The target is an AsnC/Lrp ligand binding domain-containing transcription regulator from Bacillales.

Target sequence: MYNLQAMDESGTIEGYTVKINRAKAGYKLLAFVLVVIDRTEQIPAFRAFVSDCAEVLECHHLAGEYDYLLKVLVEDTGELEKFLSHTLKSVPGVIRSNTMISLSSLKEKWNR

Starting nanobody, numbered sequentially along the chain: QVQLQESGGGLVQPGGSLRLSCAASGRISNIGSMSWFRQAPGKEREFVAVAFEIGGRTFYADSVQGRFTVSRDDAKNTVYLQMNSLKPEDTAVYYCAIRELLGGDSAEEYWGQGTQVTVSA

Structure prediction before any mutation:
């Protein structure tokens, strides 16, 4: 209790949450989507989309060939197709994406 | 072949309101999103708002969240931007853009010529 309160007051703890079994909650498809944005001026539109998009659990800015990596969680392949073909494709400046479907998650650790 | 025409700009006092519209003409079939960007003199063009066709989703830049509302009339291929509580820093040329979804993974972007909004006492 004491260490948690001190870390919360200092801002070392950024929040509290629970880990949910995704399959039991009905979200059975996890995918990682790499994205290239055409122009720097379109990056804020992409960030606004990601911030409000419930399907996207994480967005990481990358160094290298791709600009962003999205962690996407949806119910099934139909919802993934809708996300890729309509939702993501409609974001201003998205010119390329590459999708990798996670077959299983062997290790997920939020903190060291 | 697709042409975009913005209208509704003008001079307004701080705290005032304006409504911009942008109509698309020409052959266009599947508009995935319609957006507003703006460019102040000497600055880079920046995102303002976007309205998606699917799900009716809208997204805004932090600087305009809560003050601006984007909407679209798909029957008229027109996007609107309702701008309330205007500030001098909102002064810019406002551009509309549309993103047409083509076959496969292709999309095409079209841009209007812009309309001036000036917020001054």

All structures and outcomes here are computed, not measured by experiment.

Q: The starting nanobody is the first baseline. Its Ile54 (CDR2) rests against the target's Lys82 and His86, and its Arg99 (CDR3) hydrogen-bonds to the target backbone at Lys89, Val91 and Val94. With I54V/R99M, is the complex predicted to be more or less stable?

A: More stable, so this mutant becomes the baseline. Val54 keeps only the target's His86, while Met99 gives up the hydrogen bonds and lies against target Ser90 and Pro92. The binder's Glu53 and Leu101 now reach His86, and its Arg57 switches from target Glu55 to Asp52. This resettling may outweigh the lost bonds, but neither change can be credited alone.

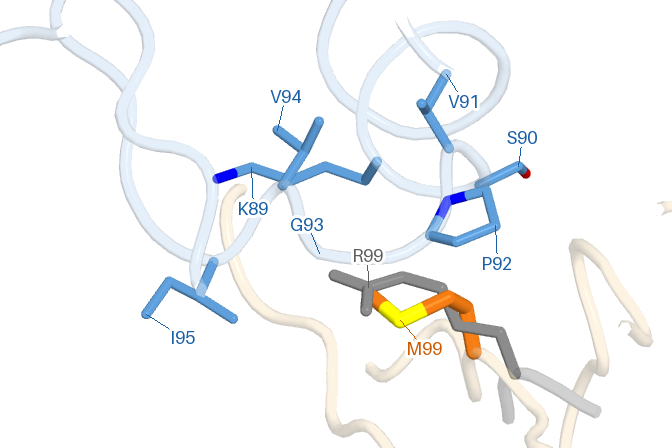
R99M near target Lys89 to Ile95, with the old side chain gray, the new one orange and target residues blue. These views use one predicted model apiece and draw its polar contacts as dashes; the text follows the consensus of the predictions, so the two can differ.

Q: The binder's Phe59 (CDR2) covers target Ala48, Phe49 and Asp52, while its Asp105 (CDR3) grazes target Lys89. Is F59K/D105V expected to undermine what the baseline does well?

A: Yes, it undermines it. Lys59 forms a salt bridge with target Asp52 but loses Phe49, and Val105 makes a backbone hydrogen bond to target Lys89. An exposed ion pair may be poor compensation for aromatic packing.

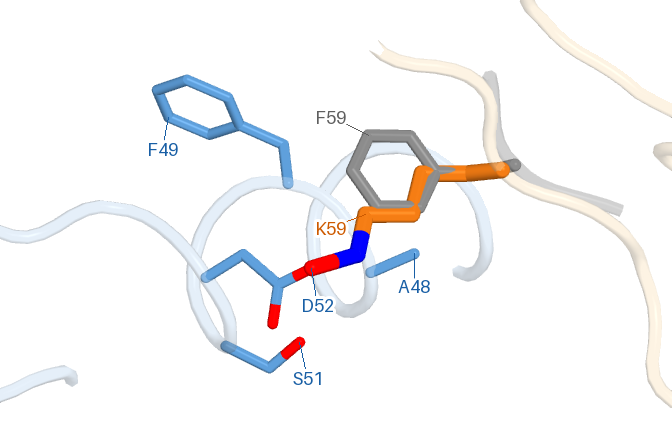
F59K beside target Ala48, Phe49, Ser51 and Asp52.

Q: The binder's Ser33 (CDR1) hydrogen-bonds to the backbone of target Ser90. In CDR2, Glu53 hydrogen-bonds to target His86, and Gly55 has no steady partner. In predicted binding, is S33A/E53L/G55R an improvement or a regression?

A: A large regression, with no reliable placement on the target. Both polar side chains are gone and a flexible glycine has become bulky, but the responsible change cannot be identified.

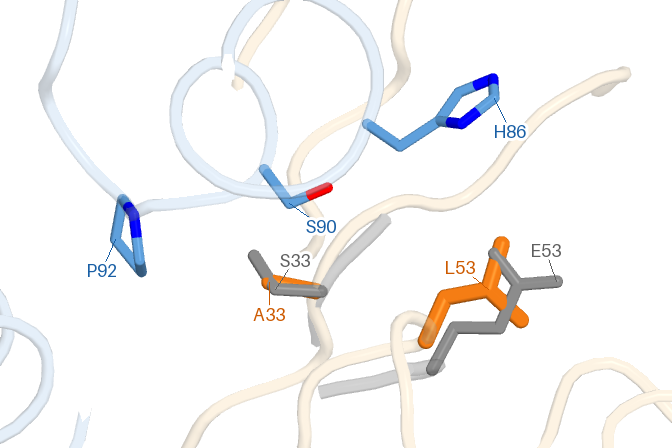
S33A and E53L near target His86, Ser90 and Pro92.

Q: The binder's Glu109 (CDR3) pairs with target Arg39 and hydrogen-bonds to Gln42, close to the like-charged Asp38. Binder Gly55 makes no lasting contact. Would G55R/E109D make the modelled complex more or less stable?

A: Much less stable. Arg55 gains a salt bridge to target Glu55, but the shorter Asp109 loses both partners and stays near Asp38. The binder's Glu53 and Leu101 also leave target His86. Both mutants containing G55R fare badly, so CDR2 may need its glycine.

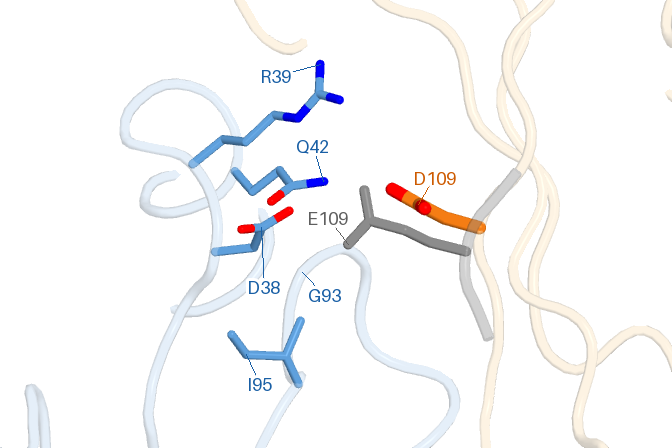
E109D among target Asp38, Arg39, Gln42, Gly93 and Ile95.

Q: The binder's Gly32 (CDR1) brushes target Ser90. Its Phe52 (CDR2) sits against target Phe49, Ser90, Val91 and Pro92, and its Phe59 against Ala48, Phe49 and Asp52. Is G32P/F52P/F59W predicted to undermine the baseline?

A: Yes, severely, and no dependable binding mode emerges. Prolines may distort the loops, a central aromatic ring is lost, and tryptophan may crowd the target helix.

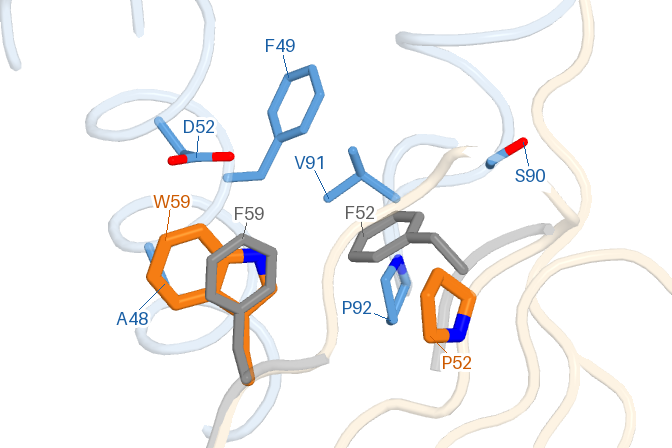
F59W and F52P laid onto the earlier design's pose, near target Ala48, Phe49, Asp52 and Ser90 to Pro92.

Q: The binder's Ser35 (CDR1) lightly touches target Pro92, and its Phe59 lies on the helix bearing target Phe49. Is S35L/F59Y an expected improvement or regression in binding?

A: A large regression, and the mutant's position is uncertain. Leucine may not fit where serine does, or the tyrosine hydroxyl may be unwelcome against the helix.

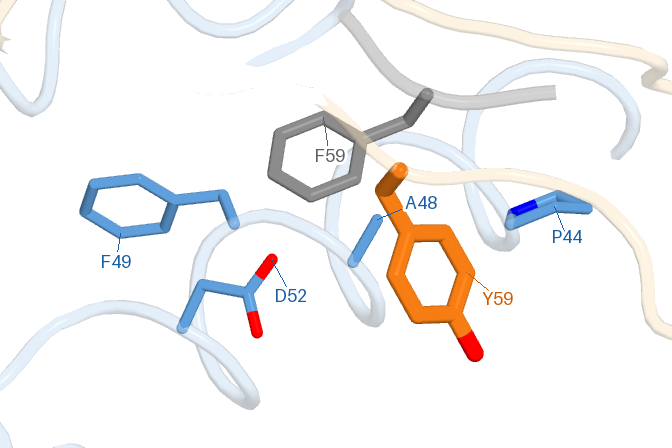
F59Y beside target Pro44, Ala48, Phe49 and Asp52.

Q: In the baseline, Ser33 bonds to the backbone of target Ser90, Met99 touches target Ser90 and Pro92, and Glu109 engages target Arg39 and Gln42 near Asp38. Is the complex predicted to be more or less stable with S33A/M99R/E109D?

A: More stable, and this is the new baseline. Ala33 nestles against target Pro92. Arg99 recovers its hydrogen bonds to the target backbone at Lys89, Val91 and Val94, and lies along Ser90 to Pro92. Asp109 bonds to the backbone of target Gly93, clear of Asp38.

Arginine's guanidinium suits exposed backbone carbonyls and may also hold the binder's Asp109 in place. S33A and E109D both appeared in earlier losing mutants, so their effects may depend on the accompanying changes.

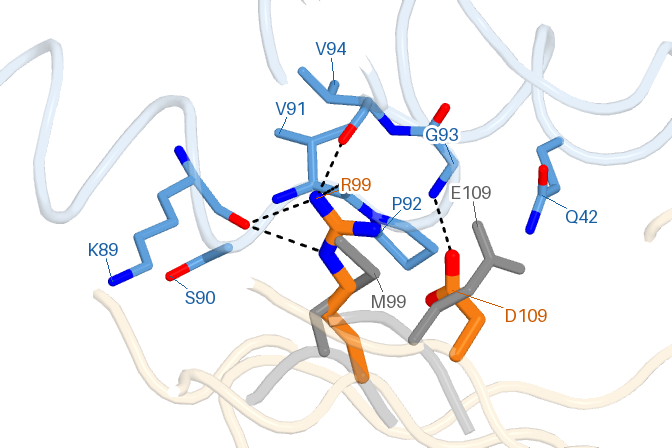
M99R and E109D near target Gln42 and Lys89 to Val94.

Q: The binder's Gly104 (CDR3) uses its backbone to hydrogen-bond with target Lys89, and its Asp109 bonds to the backbone of target Gly93. Is G104S/D109G expected to undermine this baseline?

A: Yes, badly, leaving no trustworthy model of the complex. The turn beside target Lys89 may need glycine's flexibility, and Gly109 has no side chain to reach the target.

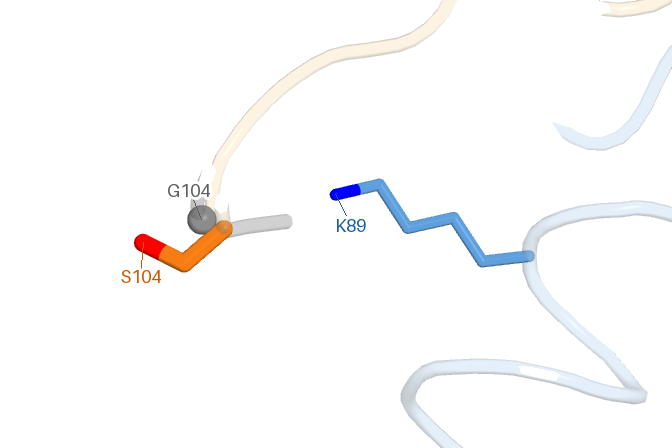
G104S beside target Lys89.

Q: The binder's Ala33 touches target Pro92, and its Asp109 bonds to neighbouring Gly93. For modelled binding, is A33W/D109T an improvement or a regression?

A: A large regression, with no clear docking position. Tryptophan is probably too big for the space beside target Pro92, although losing the binder's carboxylate may contribute.

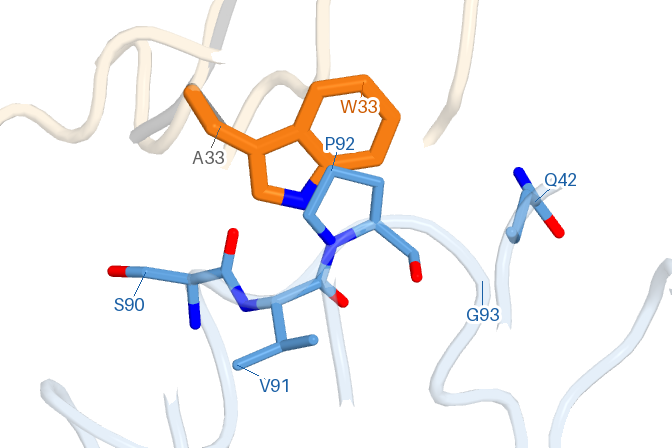
A33W laid onto the earlier design's pose, near target Gln42 and Ser90 to Gly93.

Q: The binder's Phe52 and Phe59 both contact target Phe49, and its Arg99 holds the target backbone at Lys89, Val91 and Val94. Would F52Y/F59Q/R99S leave the computed complex more or less stable?

A: Much less stable. Tyr52 keeps target Ser90 to Pro92 and Gln59 hydrogen-bonds to target Asp52, but both lose Phe49, as does the binder's Arg57. Ser99 only skims the target loop. Uncovering Phe49 while removing a long side chain from that loop probably weakens both parts of the interface.

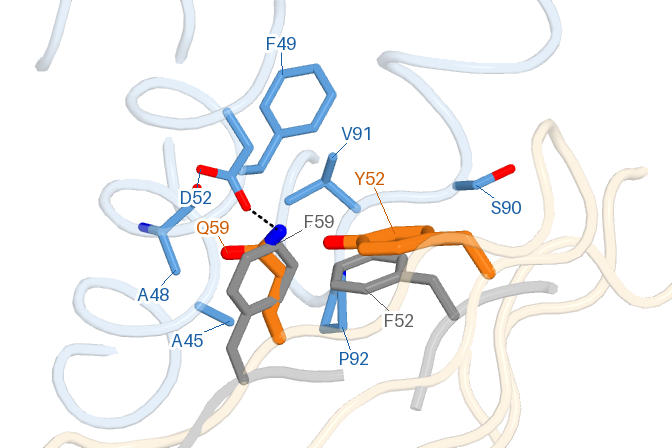
F52Y and F59Q near target Ala45, Ala48, Phe49, Asp52 and Ser90 to Pro92.

Q: The binder's Arg99 both bonds to and lies along the target loop around Val91, where its Asp109 bonds to Gly93. Both charges are preserved in R99K/D109E. Is it predicted to undermine the baseline?

A: Yes, greatly. Lys99 keeps the backbone hydrogen bonds but loses the packing against target Val91, Pro92 and Val94. Glu109 keeps target Gly93 and adds Gln42, but approaches the negative Asp38. Shape and reach seem to matter beyond charge, though these contacts hardly explain so large a drop.

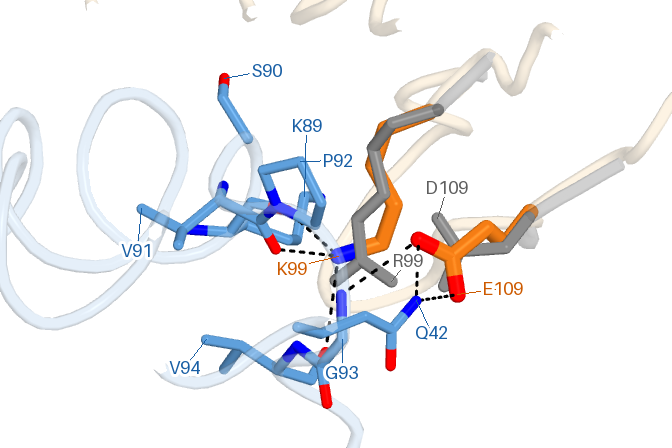
R99K and D109E near target Gln42 and Lys89 to Val94.

Q: The binder's Glu53 hydrogen-bonds to target His86. Its Arg57 (CDR2) lies on target Phe49 and pairs with Asp52, and its Leu101 (CDR3) touches target Lys89 and Ser90. Is E53Q/R57Y/L101Q a predicted improvement or regression in binding?

A: A large regression, with no convincing arrangement of the two proteins. Tyrosine cannot form the salt bridge to target Asp52, a plausible cost that cannot be separated from the other changes.

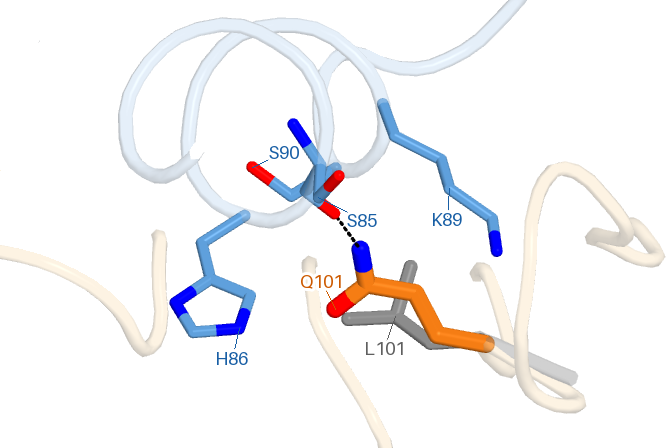
L101Q near target Ser85, His86, Lys89 and Ser90.

Q: The binder's Gly32 grazes target Ser90, its Phe59 covers target Ala48, Phe49 and Asp52, and its Asp109 bonds to target Gly93. Should G32K/F59L/D109P make the modelled complex more or less stable?

A: Much less stable, with no well-defined bound position. Leucine lacks phenylalanine's flat face, proline removes the carboxylate and constrains CDR3, and lysine adds bulk to CDR1. Any of these could be responsible.

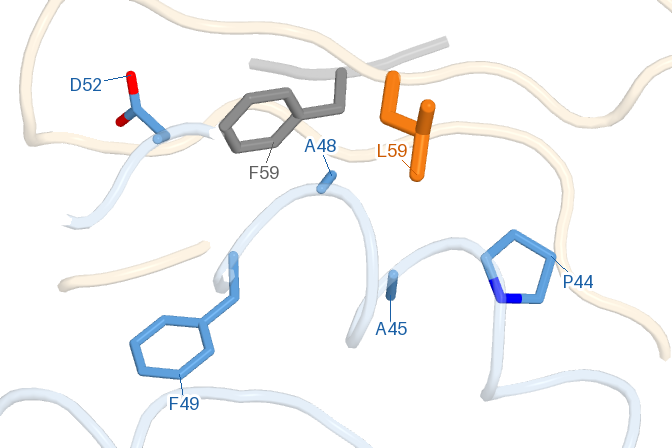
F59L near target Pro44, Ala45, Ala48, Phe49 and Asp52.

Q: The binder's Phe59 contacts the target helix at Ala48, Phe49 and Asp52, while its Arg99 and Asp109 hold the target backbone around Gly93. Is F59N/R99K/D109S expected to undermine the baseline?

A: Yes, it undermines it. Asn59 hydrogen-bonds to target Asp52 but loses Phe49, Lys99 again keeps its bonds with less packing, and Ser109 finds no steady partner. The drop is smaller than with R99K/D109E, hinting that glutamate near target Asp38 adds a cost of its own.

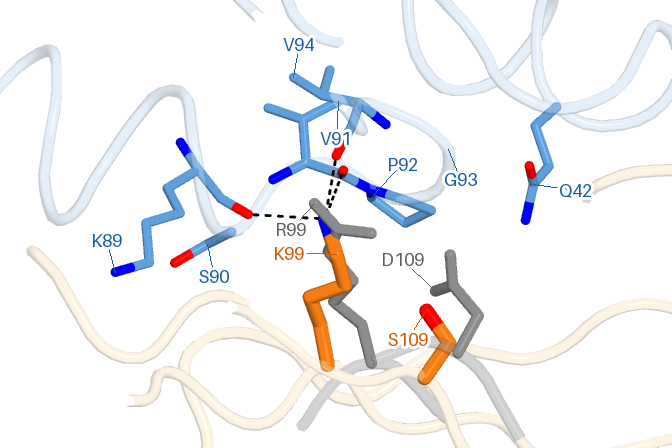
R99K and D109S near target Gln42 and Lys89 to Val94.

Q: The binder's Gly103 and Asp105, both in CDR3, only brush target Lys89. In predicted binding, is G103Q/D105L an improvement or a regression?

A: Neither; it performs on par, and the baseline stays. Gln103 remains peripheral. Leu105 reaches target Leu84 and Ser85, while the binder's Ala107 loses contact with target Lys89. These rim positions seem tolerant, with gain and loss perhaps cancelling.

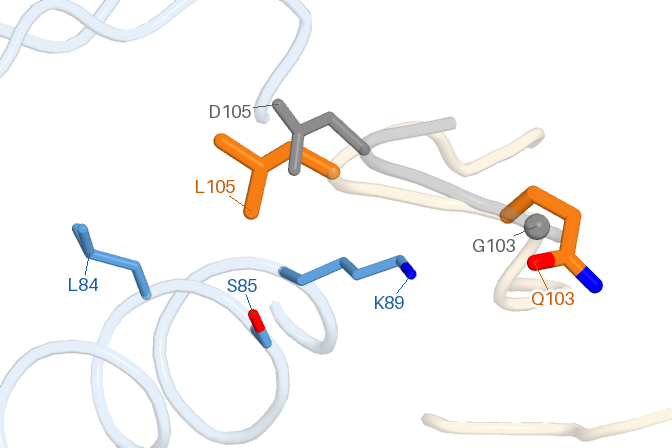
D105L and G103Q near target Leu84, Ser85 and Lys89.

Q: The binder's Arg99 bonds to the target backbone at Lys89, Val91 and Val94, and the backbone of its Ser106 (CDR3) bonds to Lys89. With R99D/S106A, is the computed complex more or less stable?

A: Much less stable, and its geometry cannot be predicted reliably. Aspartate is the likelier cause, since it puts a short, negative side chain opposite carbonyl oxygens. Alanine could in principle keep a backbone bond.

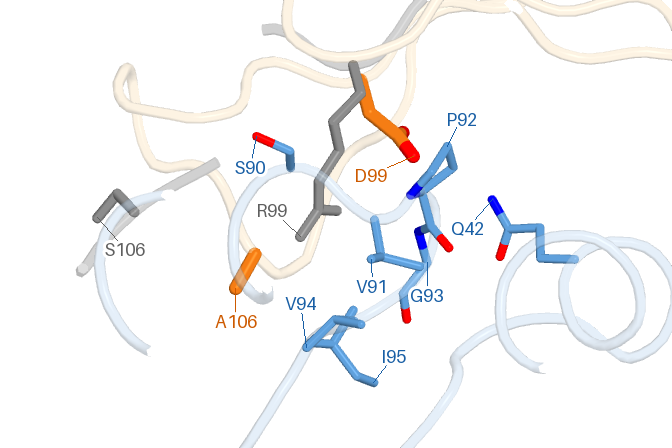
R99D and S106A laid onto the earlier design's pose, near target Gln42 and Ser90 to Ile95.

Q: The binder's Arg57 contacts target Phe49 and Asp52, its Leu101 rests on target Lys89 and Ser90, and its Gly103 grazes Lys89. Is R57K/L101S/G103S predicted to undermine the baseline?

A: No, it keeps pace, without replacing the baseline. Lys57 retains the salt bridge to target Asp52 but leaves Phe49. Ser101 just reaches the target, Ser103 makes no lasting contact, and the binder's Glu53 loses target His86. This suggests that charge is what matters at binder position 57, and that Leu101's packing is dispensable.

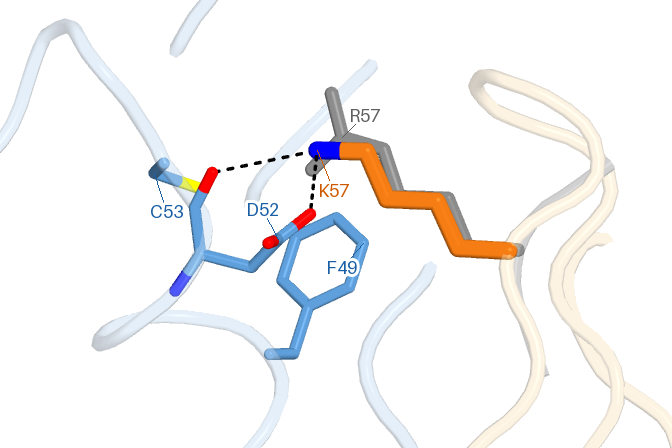
R57K beside target Phe49, Asp52 and Cys53.

Q: The binder's Ser35 skims target Pro92, its Val50 (CDR2) sits against target Ala45, and its Leu101 touches target Lys89 and Ser90. Is S35G/V50T/L101F an expected improvement or regression in binding?

A: A large regression. Phe101 keeps leucine's partners, but Gly35 loses contact and Thr50 leaves target Ala45, only brushing Pro92. The binder's Ala33 and Phe37 also lose target Pro92 and Glu41, respectively. A cavity and a new hydroxyl may loosen this largely nonpolar centre.

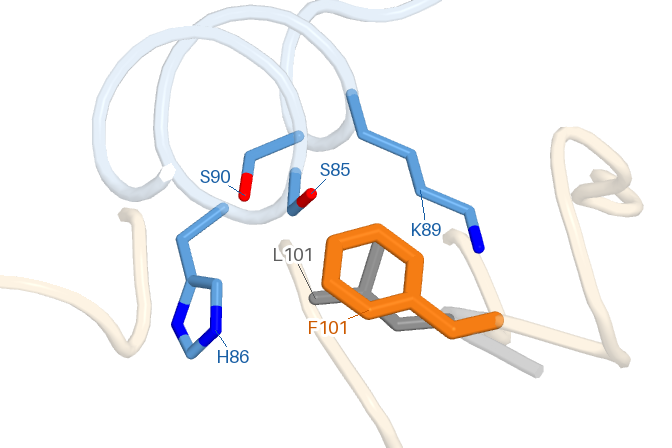
L101F near target Ser85, His86, Lys89 and Ser90.

The best design overall carries S33A/I54V/E109D, with Arg99 restored. It is predicted to bind far better than the starting nanobody, through a confidently modelled interface.

Final sequence: QVQLQESGGGLVQPGGSLRLSCAASGRISNIGAMSWFRQAPGKEREFVAVAFEVGGRTFYADSVQGRFTVSRDDAKNTVYLQMNSLKPEDTAVYYCAIRELLGGDSAEDYWGQGTQVTVSA

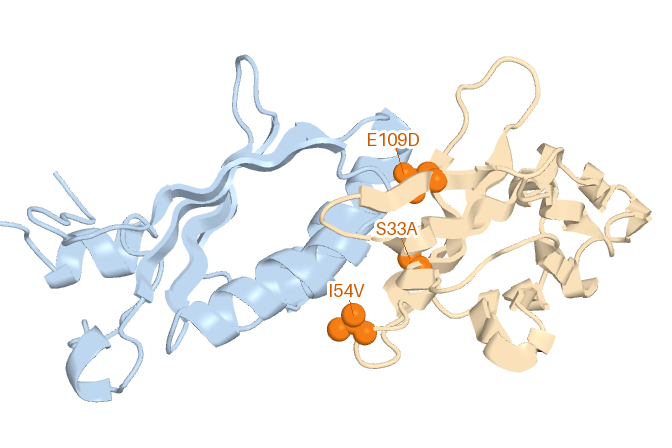
The final complex, with the target pale blue, the binder pale orange and side chains that differ from the start as orange spheres.

The predictions favor a binder that covers the target helix around Phe49 and grips the stretch from Lys89 to Val94. On the helix, they favor phenylalanine at binder positions 52 and 59, both against Phe49, and arginine or lysine at 57 opposite target Asp52. The binder's Val50 and framework Phe47 cover target Ala45, its Val54 touches target Phe49 and His86, and its framework Arg45 pairs with target Glu41.

Along the target's Lys89 to Val94, they favor arginine at binder position 99 for backbone bonds and packing, together with aspartate at 109 for Gly93 and a small side chain at 33 against Pro92. The backbones of binder residues 102, 104 and 106 hold target Lys89, while positions 101, 103 and 105 tolerate some variation.

Most changes come in groups, so the cautions are inferences. The predictions argue against trading the binder's aromatic packing for polar contacts with target Asp52, or extending an acid toward target Asp38. They also disfavor bulk at binder position 33, short side chains at 99, and replacing Ser35 or the glycines at 32, 55 and 104.